Changing a minibinder against a phage head-closure protein

The target is the head-closure protein of an unclassified Caudoviricetes virus.

Target sequence: MTCNTNQNIGLEWVAGDTEHFVINRLDPDRVPIDMTGMTATMSLRRKVTDQDAAITMTGEITISEGKIDFTASSTQTRSLAAGRRVAKYVYDCQISDGINVTTLVGGTVTVSLDVTR

Starting binder: ELVIRFRDKDGNEVAAPLAEVESVTLSRLPDGKWLVVIEIGGKREAFVFDEVNVEIVPPPAARRRRRRRR

The predicted pose of the binder on its target:
């Protein structure tokens, strides 16, 4: 089955802040999808064609809630600014059971330099 | 299929399938709430919600089953 709507959520992050992006995998009855043994990753790149991600995060999975929490540390968000007032990245979030990899969501992350530093 | 659910402090929910909006932007506010900017029909509207959940549901065409209420 092909999922073709992966780049429709924009995230605005502040350099130097700890940032979270949370995803719930639920069936139509809002029952959590079992993610036991799975690994979730979120990668940001300046362009989709870049060979190396600027950062990659491993999602913290809470199985009972069907929840994945991707956290970018303050050091990571600071590095994403790259000395610019505003820096834009594309991202996707993926989940793997060791055999299959599925893209869950994608979009853009805009990182702004914070005032307090 | 991606669905974004927004919830206020009273538990009221609004849901938007991503295919129905031109853009959604999520920002975490200092107090832990969420600023949500939605663009539909060239109009941009901003909302503040207490919770935002990005939900991934099965594609409607692949497996659709109705459950009877009890």
């Amino acid at each position: 089955m092909t999922c073709n709507t992966n780049q429709n959520i924009g995230l605005e992050w502040v350099a130097g802040d700890t940032e979270h992006f949370v995803i719930n995998r639920l069936d139509p009855d809002r029952v959590p999808i079992d993610m036991t043994g799975m690994t979730a990753t979120m990668s940001l790149r300046r362009k989709v064609t870049d060979q190396d991600a600027a950062i990659t995060m491993t999602g913290e999975i809470t199985i009972s809630e069907g929840k994945i929490d991707f956290t970018a540390s303050s050091t990571q968000t600071r590095s994403l600014a790259a000395g610019r007032r505003v820096a834009k990245y594309v991202y996707d979030c993926q989940i793997s059971d060791g055999i299959n990899v599925t893209t869950l969501v994608g979009g853009t992350v805009t990182v702004s330099l914070d005032v307090t530093r | 299929e991606l669905v974004i659910r927004f919830r206020d402090k009273d538990g009221n929910e609004v849901a938007a399938p991503l295919a129905e909006v031109e853009s959604v932007t999520l920002s975490r506010l200092p107090d832990g709430k969420w600023l949500v900017v939605i663009e539909i029909g060239g109009k941009r509207e901003a909302f503040v919600f207490d919770e935002v959940n990005v939900e991934i549901v099965p594609p409607p065409a692949a497996r659709r089953r109705r459950r009877r209420r009890r």

All structures here are computed, and every effect on binding comes from a calculation rather than an experiment.

Problem. We begin with serine in place of Leu26, a binder strand residue that rests against the target's Ile9 and Leu11 and makes backbone hydrogen bonds with its Gly10 and Glu12. Which is predicted to bind more tightly, this variant or the starting design, our incumbent?

Solution. The incumbent, by far. The variant finds no reliable binding position. Serine keeps the same backbone groups, so the likely loss is the hydrophobic side chain that supports the pairing of binder and target strands.

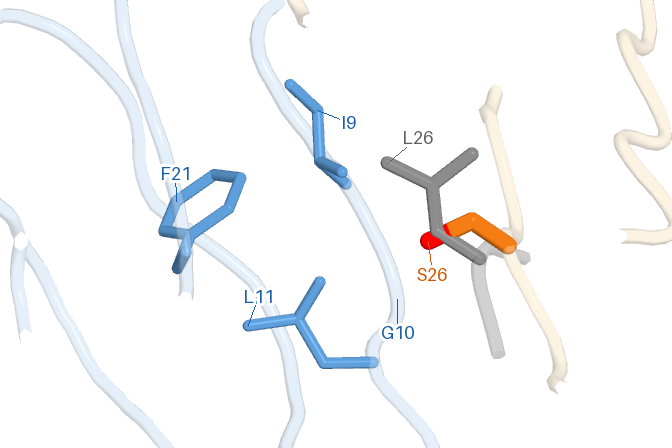
Serine in place of binder Leu26 near target Ile9, Gly10, Leu11 and Phe21, with the old side chain gray, the new one orange and target residues blue. Throughout, dashed lines are the polar contacts of just the one model drawn; the text goes by what most predictions agree on, which may be fewer bonds.

Problem. Next comes isoleucine in place of Val54, on another binder strand. The valine touches target Ile9 and Phe21, and its backbone bonds to target Asn24. How does this alter the predicted interaction?

Solution. It is essentially unaltered, and the incumbent stays. Isoleucine keeps Ile9 and the backbone bond but loses Phe21, while binder Ile4 slips off Ile9. Both residues are branched and hydrophobic, which probably makes them similar fits.

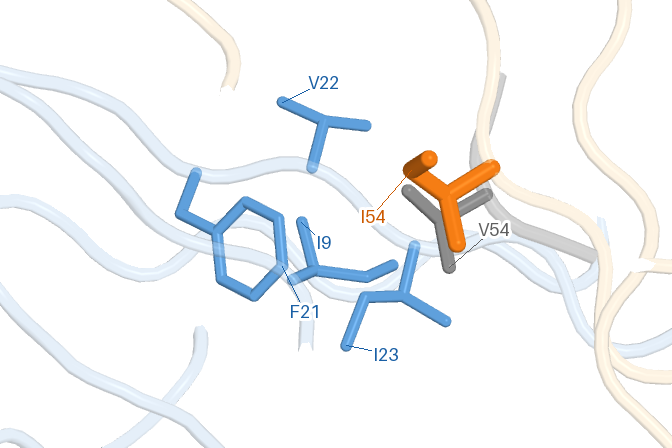
Isoleucine in place of binder Val54, with target Ile9, Phe21, Val22 and Ile23.

Problem. Take valine in place of Ile56. This binder residue lies against target Ile23 and Leu104 and pairs through its backbone with target Asn24 and Leu26. Does predicted binding drop?

Solution. No, it climbs, and the design with Val56 becomes the incumbent. Valine has the same partners, so the contacts do not explain the gain. Perhaps the shorter side chain lets the strands settle together more easily.

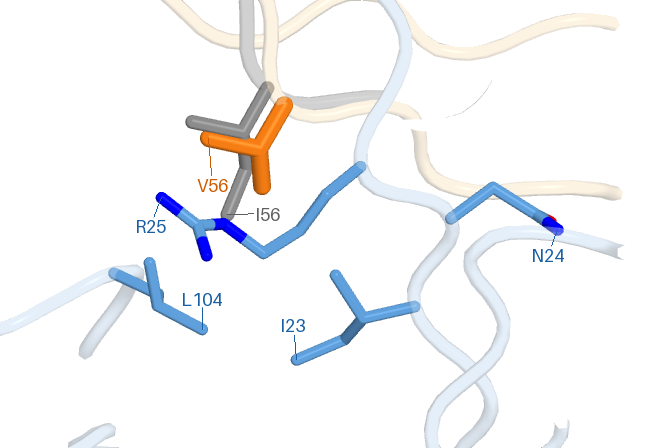
Valine in place of binder Ile56, with target Ile23, Asn24, Arg25 and Leu104.

Problem. Consider serine in place of Thr25, a binder strand residue touching target Gly10 and Glu12. Is this predicted to strengthen or weaken binding?

Solution. Neither, and we keep threonine. Serine touches only Gly10, and binder Ser27 trades its hydrogen bond to Glu12 for simple contact. Threonine's methyl group seems to contribute little.

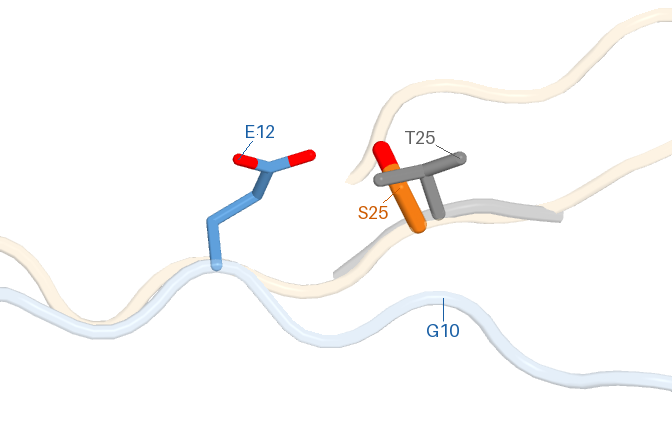
Serine in place of binder Thr25, with target Gly10 and Glu12.

Problem. This step combines serine in place of Val54 and aspartate in place of Val56. In the incumbent, the first valine touches target Ile9 and the second target Ile23 and Leu104, and both pair with the target's backbone. Is the variant predicted to bind more tightly?

Solution. No, far less tightly, with no dependable arrangement of the complex. Polar or charged groups are costly to bury against a hydrophobic surface, which is the likely trouble, though we cannot divide the blame between the changes.

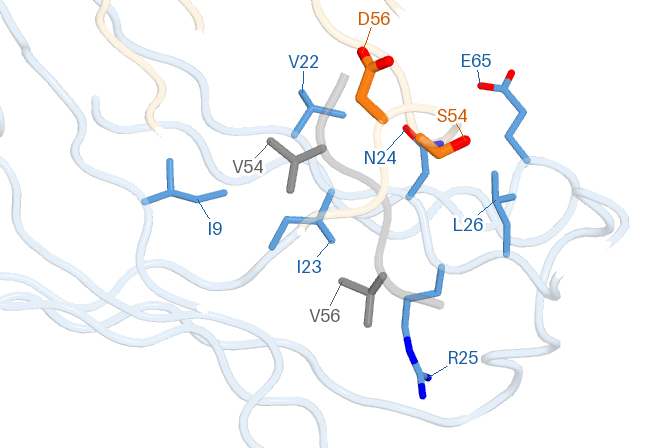
Serine in place of binder Val54 and aspartate in place of Val56, laid onto the earlier design's pose, with target Ile9 and Val22 through Leu26.

Problem. Try alanine in place of Glu55 together with tyrosine in place of Arg63. Binder Glu55 leans on target Leu26 and forms a salt bridge with target Arg30, while Arg63, in the binder's helix, has no lasting target contact. Which does the calculation favor, variant or incumbent?

Solution. The incumbent, by a wide margin. The variant cannot be placed with confidence. Losing the salt bridge is the natural suspect, but this step cannot clear the tyrosine.

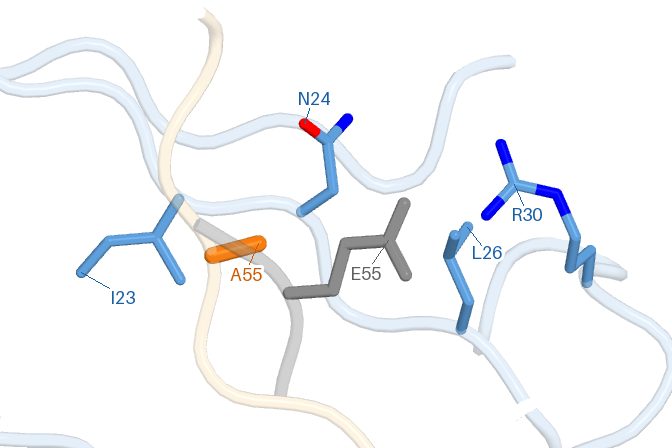
Alanine in place of binder Glu55, laid onto the earlier design's pose, with target Ile23, Asn24, Leu26 and Arg30.

Problem. Now we pair isoleucine in place of Val54 with glutamate in place of Arg63. The binder's valine touches target Ile9 and bonds to the backbone of target Asn24; the arginine holds nothing on the target. What happens to the modelled interaction?

Solution. It stays about the same, and neither change is kept. Ile54 adds contact with target Phe21, and Glu63 finds no steady partner. Charge at position 63 appears to matter little, presumably because it lies outside the interface.

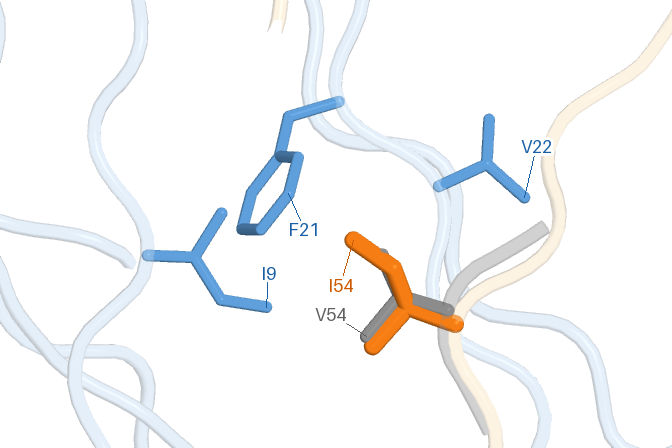
Isoleucine in place of binder Val54, with target Ile9, Phe21 and Val22.

Problem. Judge phenylalanine in place of Leu18, a binder loop residue lying along target Asn6, Gln7, Asn8 and Ile9. Does predicted binding fall?

Solution. Yes, it falls, so leucine stays. The binder shifts, and Phe18 only grazes target Met1 and Thr2. Binder Leu2 reaches target Ile9 and binder Glu13 forms a salt bridge with target Arg30, without making up the loss. The rigid ring probably fits poorly where leucine sat.

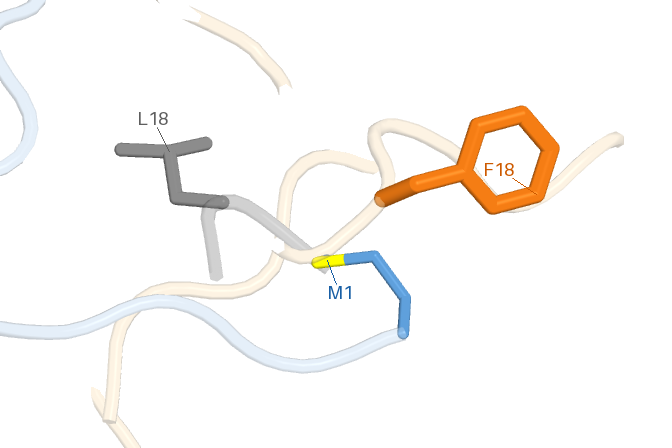
Phenylalanine in place of binder Leu18, with the old binder laid onto the new pose and target Met1 drawn.

Problem. We return to the binder with isoleucine in place of Leu26, the residue that covers target Ile9 and Leu11 and pairs with target Gly10 and Glu12. Should we expect stronger or weaker binding?

Solution. Neither; predicted binding is about level, and leucine remains. Isoleucine keeps Ile9 and the backbone bonds but loses Leu11, and binder Ser27 touches Glu12 without its hydrogen bond. Set beside serine, this suggests that hydrophobic bulk matters more here than exact shape.

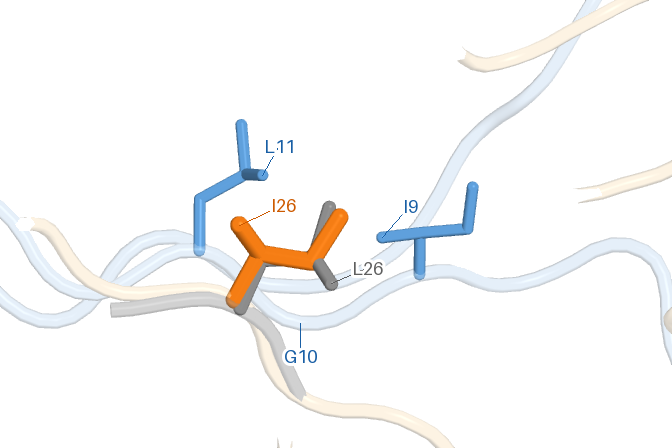
Isoleucine in place of binder Leu26, with target Ile9, Gly10 and Leu11.

Problem. Suppose we put leucine in place of Glu55, the binder residue that touches target Leu26 and bridges to target Arg30. Does the variant bind more tightly in the prediction?

Solution. No, much less tightly, and it has no trustworthy binding position. Leucine could offer hydrophobic contact but cannot pair with arginine. Since this change comes alone, it strengthens the inference that the negative charge matters.

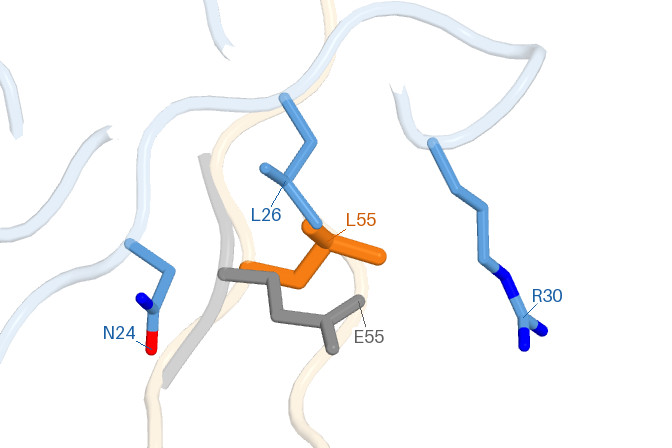
Leucine in place of binder Glu55, with target Asn24, Leu26 and Arg30.

Problem. Here we have methionine in place of Glu22 and isoleucine in place of Val54. Binder Glu22 makes a hydrogen bond involving backbone with target Asn6, while Val54 touches target Ile9 and pairs with target Asn24. Which is the tighter predicted binder, variant or incumbent?

Solution. Neither; they look equivalent, so the incumbent stands. Met22 merely brushes target Asn4 and Asn6, and Ile54 again reaches target Phe21. The bond to Asn6 seems dispensable, unless the changes offset each other.

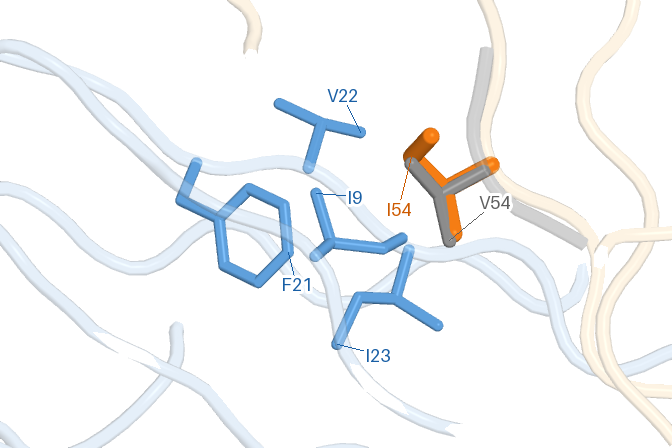
Isoleucine in place of binder Val54, with target Ile9, Phe21, Val22 and Ile23.

Problem. Take methionine in place of Arg28, a binder strand residue with no consistent target contact. How does the computed interaction respond?

Solution. It hardly moves, and arginine stays. Methionine just grazes target His20, and binder Ser27 loses its hydrogen bond to target Glu12. This position is probably too peripheral for a hydrophobic side chain to bury much surface.

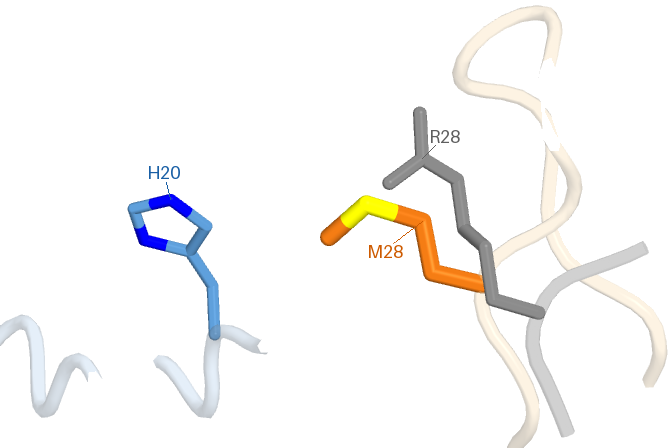
Methionine in place of binder Arg28, with target His20.

Problem. Consider lysine in place of Glu55, whose partners on the target are Leu26 and Arg30. Does predicted binding drop?

Solution. Yes, steeply, and no convincing complex emerges. Lysine would bring a positive charge toward Arg30. Neutral replacements fare very badly too, so the simplest shared explanation is the missing carboxylate, with repulsion a possible extra cost.

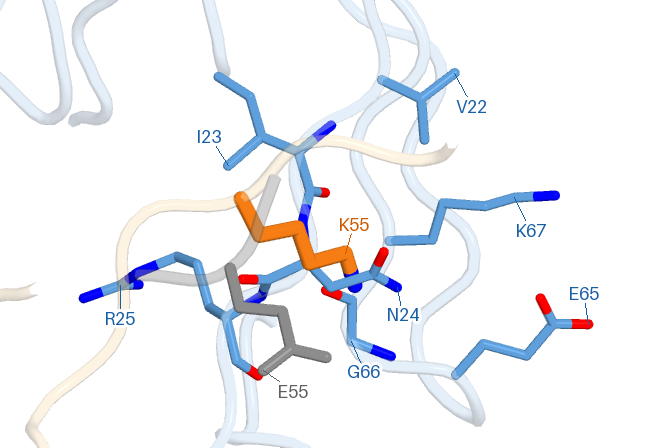
Lysine in place of binder Glu55, laid onto the earlier design's pose, with target Val22 through Arg25 and Glu65 through Lys67.

Problem. Next is arginine in place of Ser27, the binder strand residue that hydrogen bonds to target Glu12. Is it predicted to strengthen or weaken binding?

Solution. To strengthen it, and Arg27 joins Val56 in the incumbent. The arginine lies against Glu12. A long, positive side chain plausibly suits this acidic neighbor, although this model shows contact without a defined salt bridge.

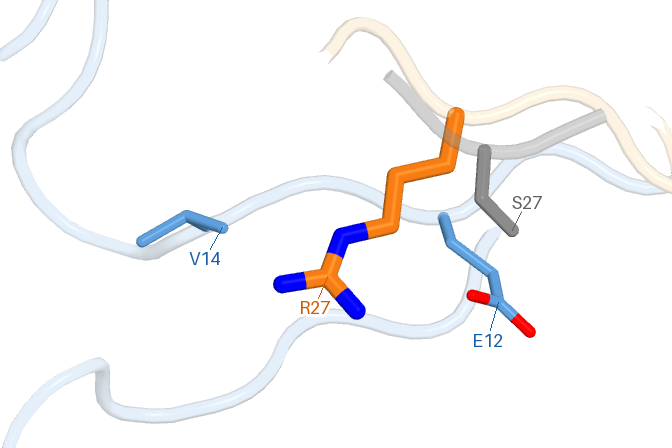
Arginine in place of binder Ser27, with target Glu12 and Val14.

Problem. This step joins isoleucine in place of Leu2 with isoleucine in place of Val54. Leu2, on the binder's first strand, touches target Gln7 and Val105; Val54 touches target Ile9 and pairs with target Asn24. Is the variant expected to bind more tightly than the incumbent?

Solution. Yes, more tightly, and both changes are carried forward. Ile2 keeps leucine's partners, Ile54 spreads across target Ile9, Phe21 and Ile23, and binder Val56 gives up a contact with target Arg25. Fuller hydrophobic packing may be the reason. Yet Ile54 brings no gain in earlier steps and Ile2 is untested alone, so the credit belongs to the pair.

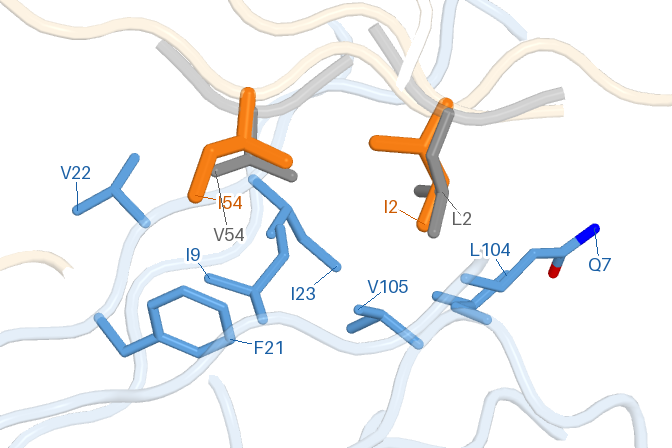
Isoleucine in place of both binder Leu2 and Val54, with target Gln7, Ile9, Phe21, Ile23, Leu104 and Val105.

Problem. Try valine in place of Asn53 with arginine in place of Val57. On this binder strand, Asn53 has no regular target partner and Val57 rests on target Pro28. Which should bind more tightly, variant or incumbent?

Solution. The incumbent is predicted to, and it stays. Val53 only skims target Asn24, while Arg57 loses the proline contact and sits near target Arg30. Repulsion between the arginines is a plausible cause, but neither change is isolated.

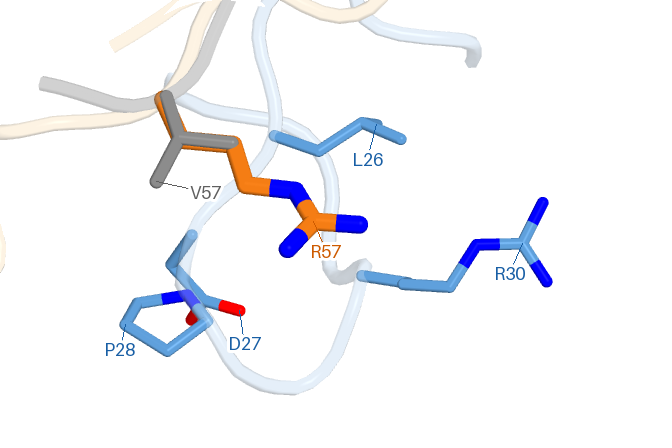
Arginine in place of binder Val57, with target Leu26, Asp27, Pro28 and Arg30.

Problem. Now put lysine in place of Ile54, the binder residue nestled among target Ile9, Phe21 and Ile23 and backbone-bonded to target Asn24. How is the predicted interaction altered?

Solution. It is greatly diminished, and the variant has no reliable placement. Lysine would carry a charge into a hydrophobic patch. That fits the rest of position 54, where valine and isoleucine both serve and the variant containing serine fares badly.

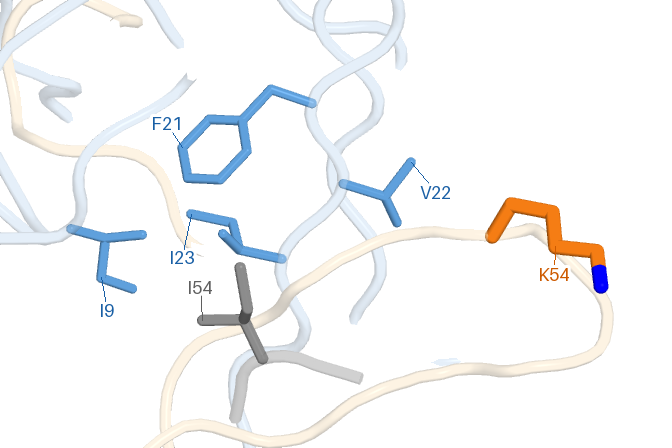
Lysine in place of binder Ile54, laid onto the earlier design's pose, with target Ile9, Phe21, Val22 and Ile23.

Problem. Judge threonine in place of Val3, a residue on the binder's first strand that makes no sustained target contact. Does computed binding drop?

Solution. No, it holds steady, and valine stays. Threonine is similar in shape and also stays clear of the target. Elsewhere, binder Val57 gains contact with target Asp27, and binder Arg27 loses the salt bridge to target Glu12 that it now forms in the incumbent. That bridge therefore may not be the whole of arginine's benefit.

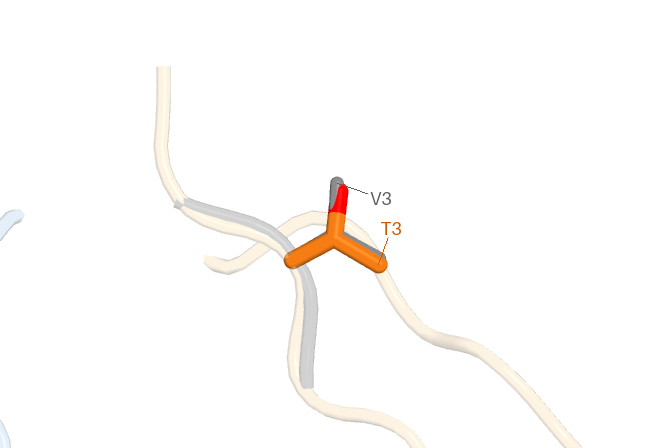
Threonine in place of binder Val3, with no target residue close enough to draw.

The best design overall carries Ile2, Arg27, Ile54 and Val56. It is predicted to bind far better than the starting design, with a confidently modelled interface.

Final binder: EIVIRFRDKDGNEVAAPLAEVESVTLRRLPDGKWLVVIEIGGKREAFVFDEVNIEVVPPPAARRRRRRRR

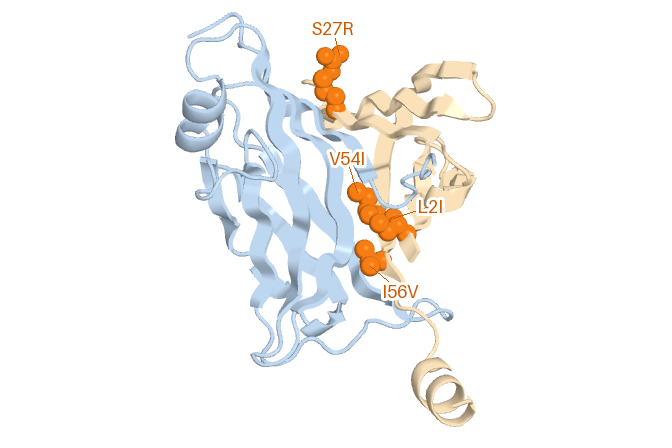
The whole final complex, with the target pale blue, the binder pale orange and side chains that differ from the start as orange spheres.

What does this target want? The predictions favor backbone pairing along two stretches: binder Val24 and Leu26 with target Gly10 and Glu12, and binder Ile54 and Val56 with target Asn24 and Leu26. Aliphatic side chains support that pairing, covering target Ile9, Leu11, Phe21, Ile23 and Leu104. On the binder, the favored choices are leucine or isoleucine at 26, valine over isoleucine at 56, leucine at 18, and isoleucine at 54 together with isoleucine at 2.

Beside this hydrophobic center, the predictions favor complementary charges: glutamate at binder position 55 for target Arg30, and arginine at 27 for target Glu12. Binder positions 3, 22, 25, 28 and 63 look more forgiving. The predictions warn against polar or charged residues at 26, 54 and probably 56, against phenylalanine at 18, against giving up Glu55, and, less certainly, against a positive charge at 57 beside the target's Arg30.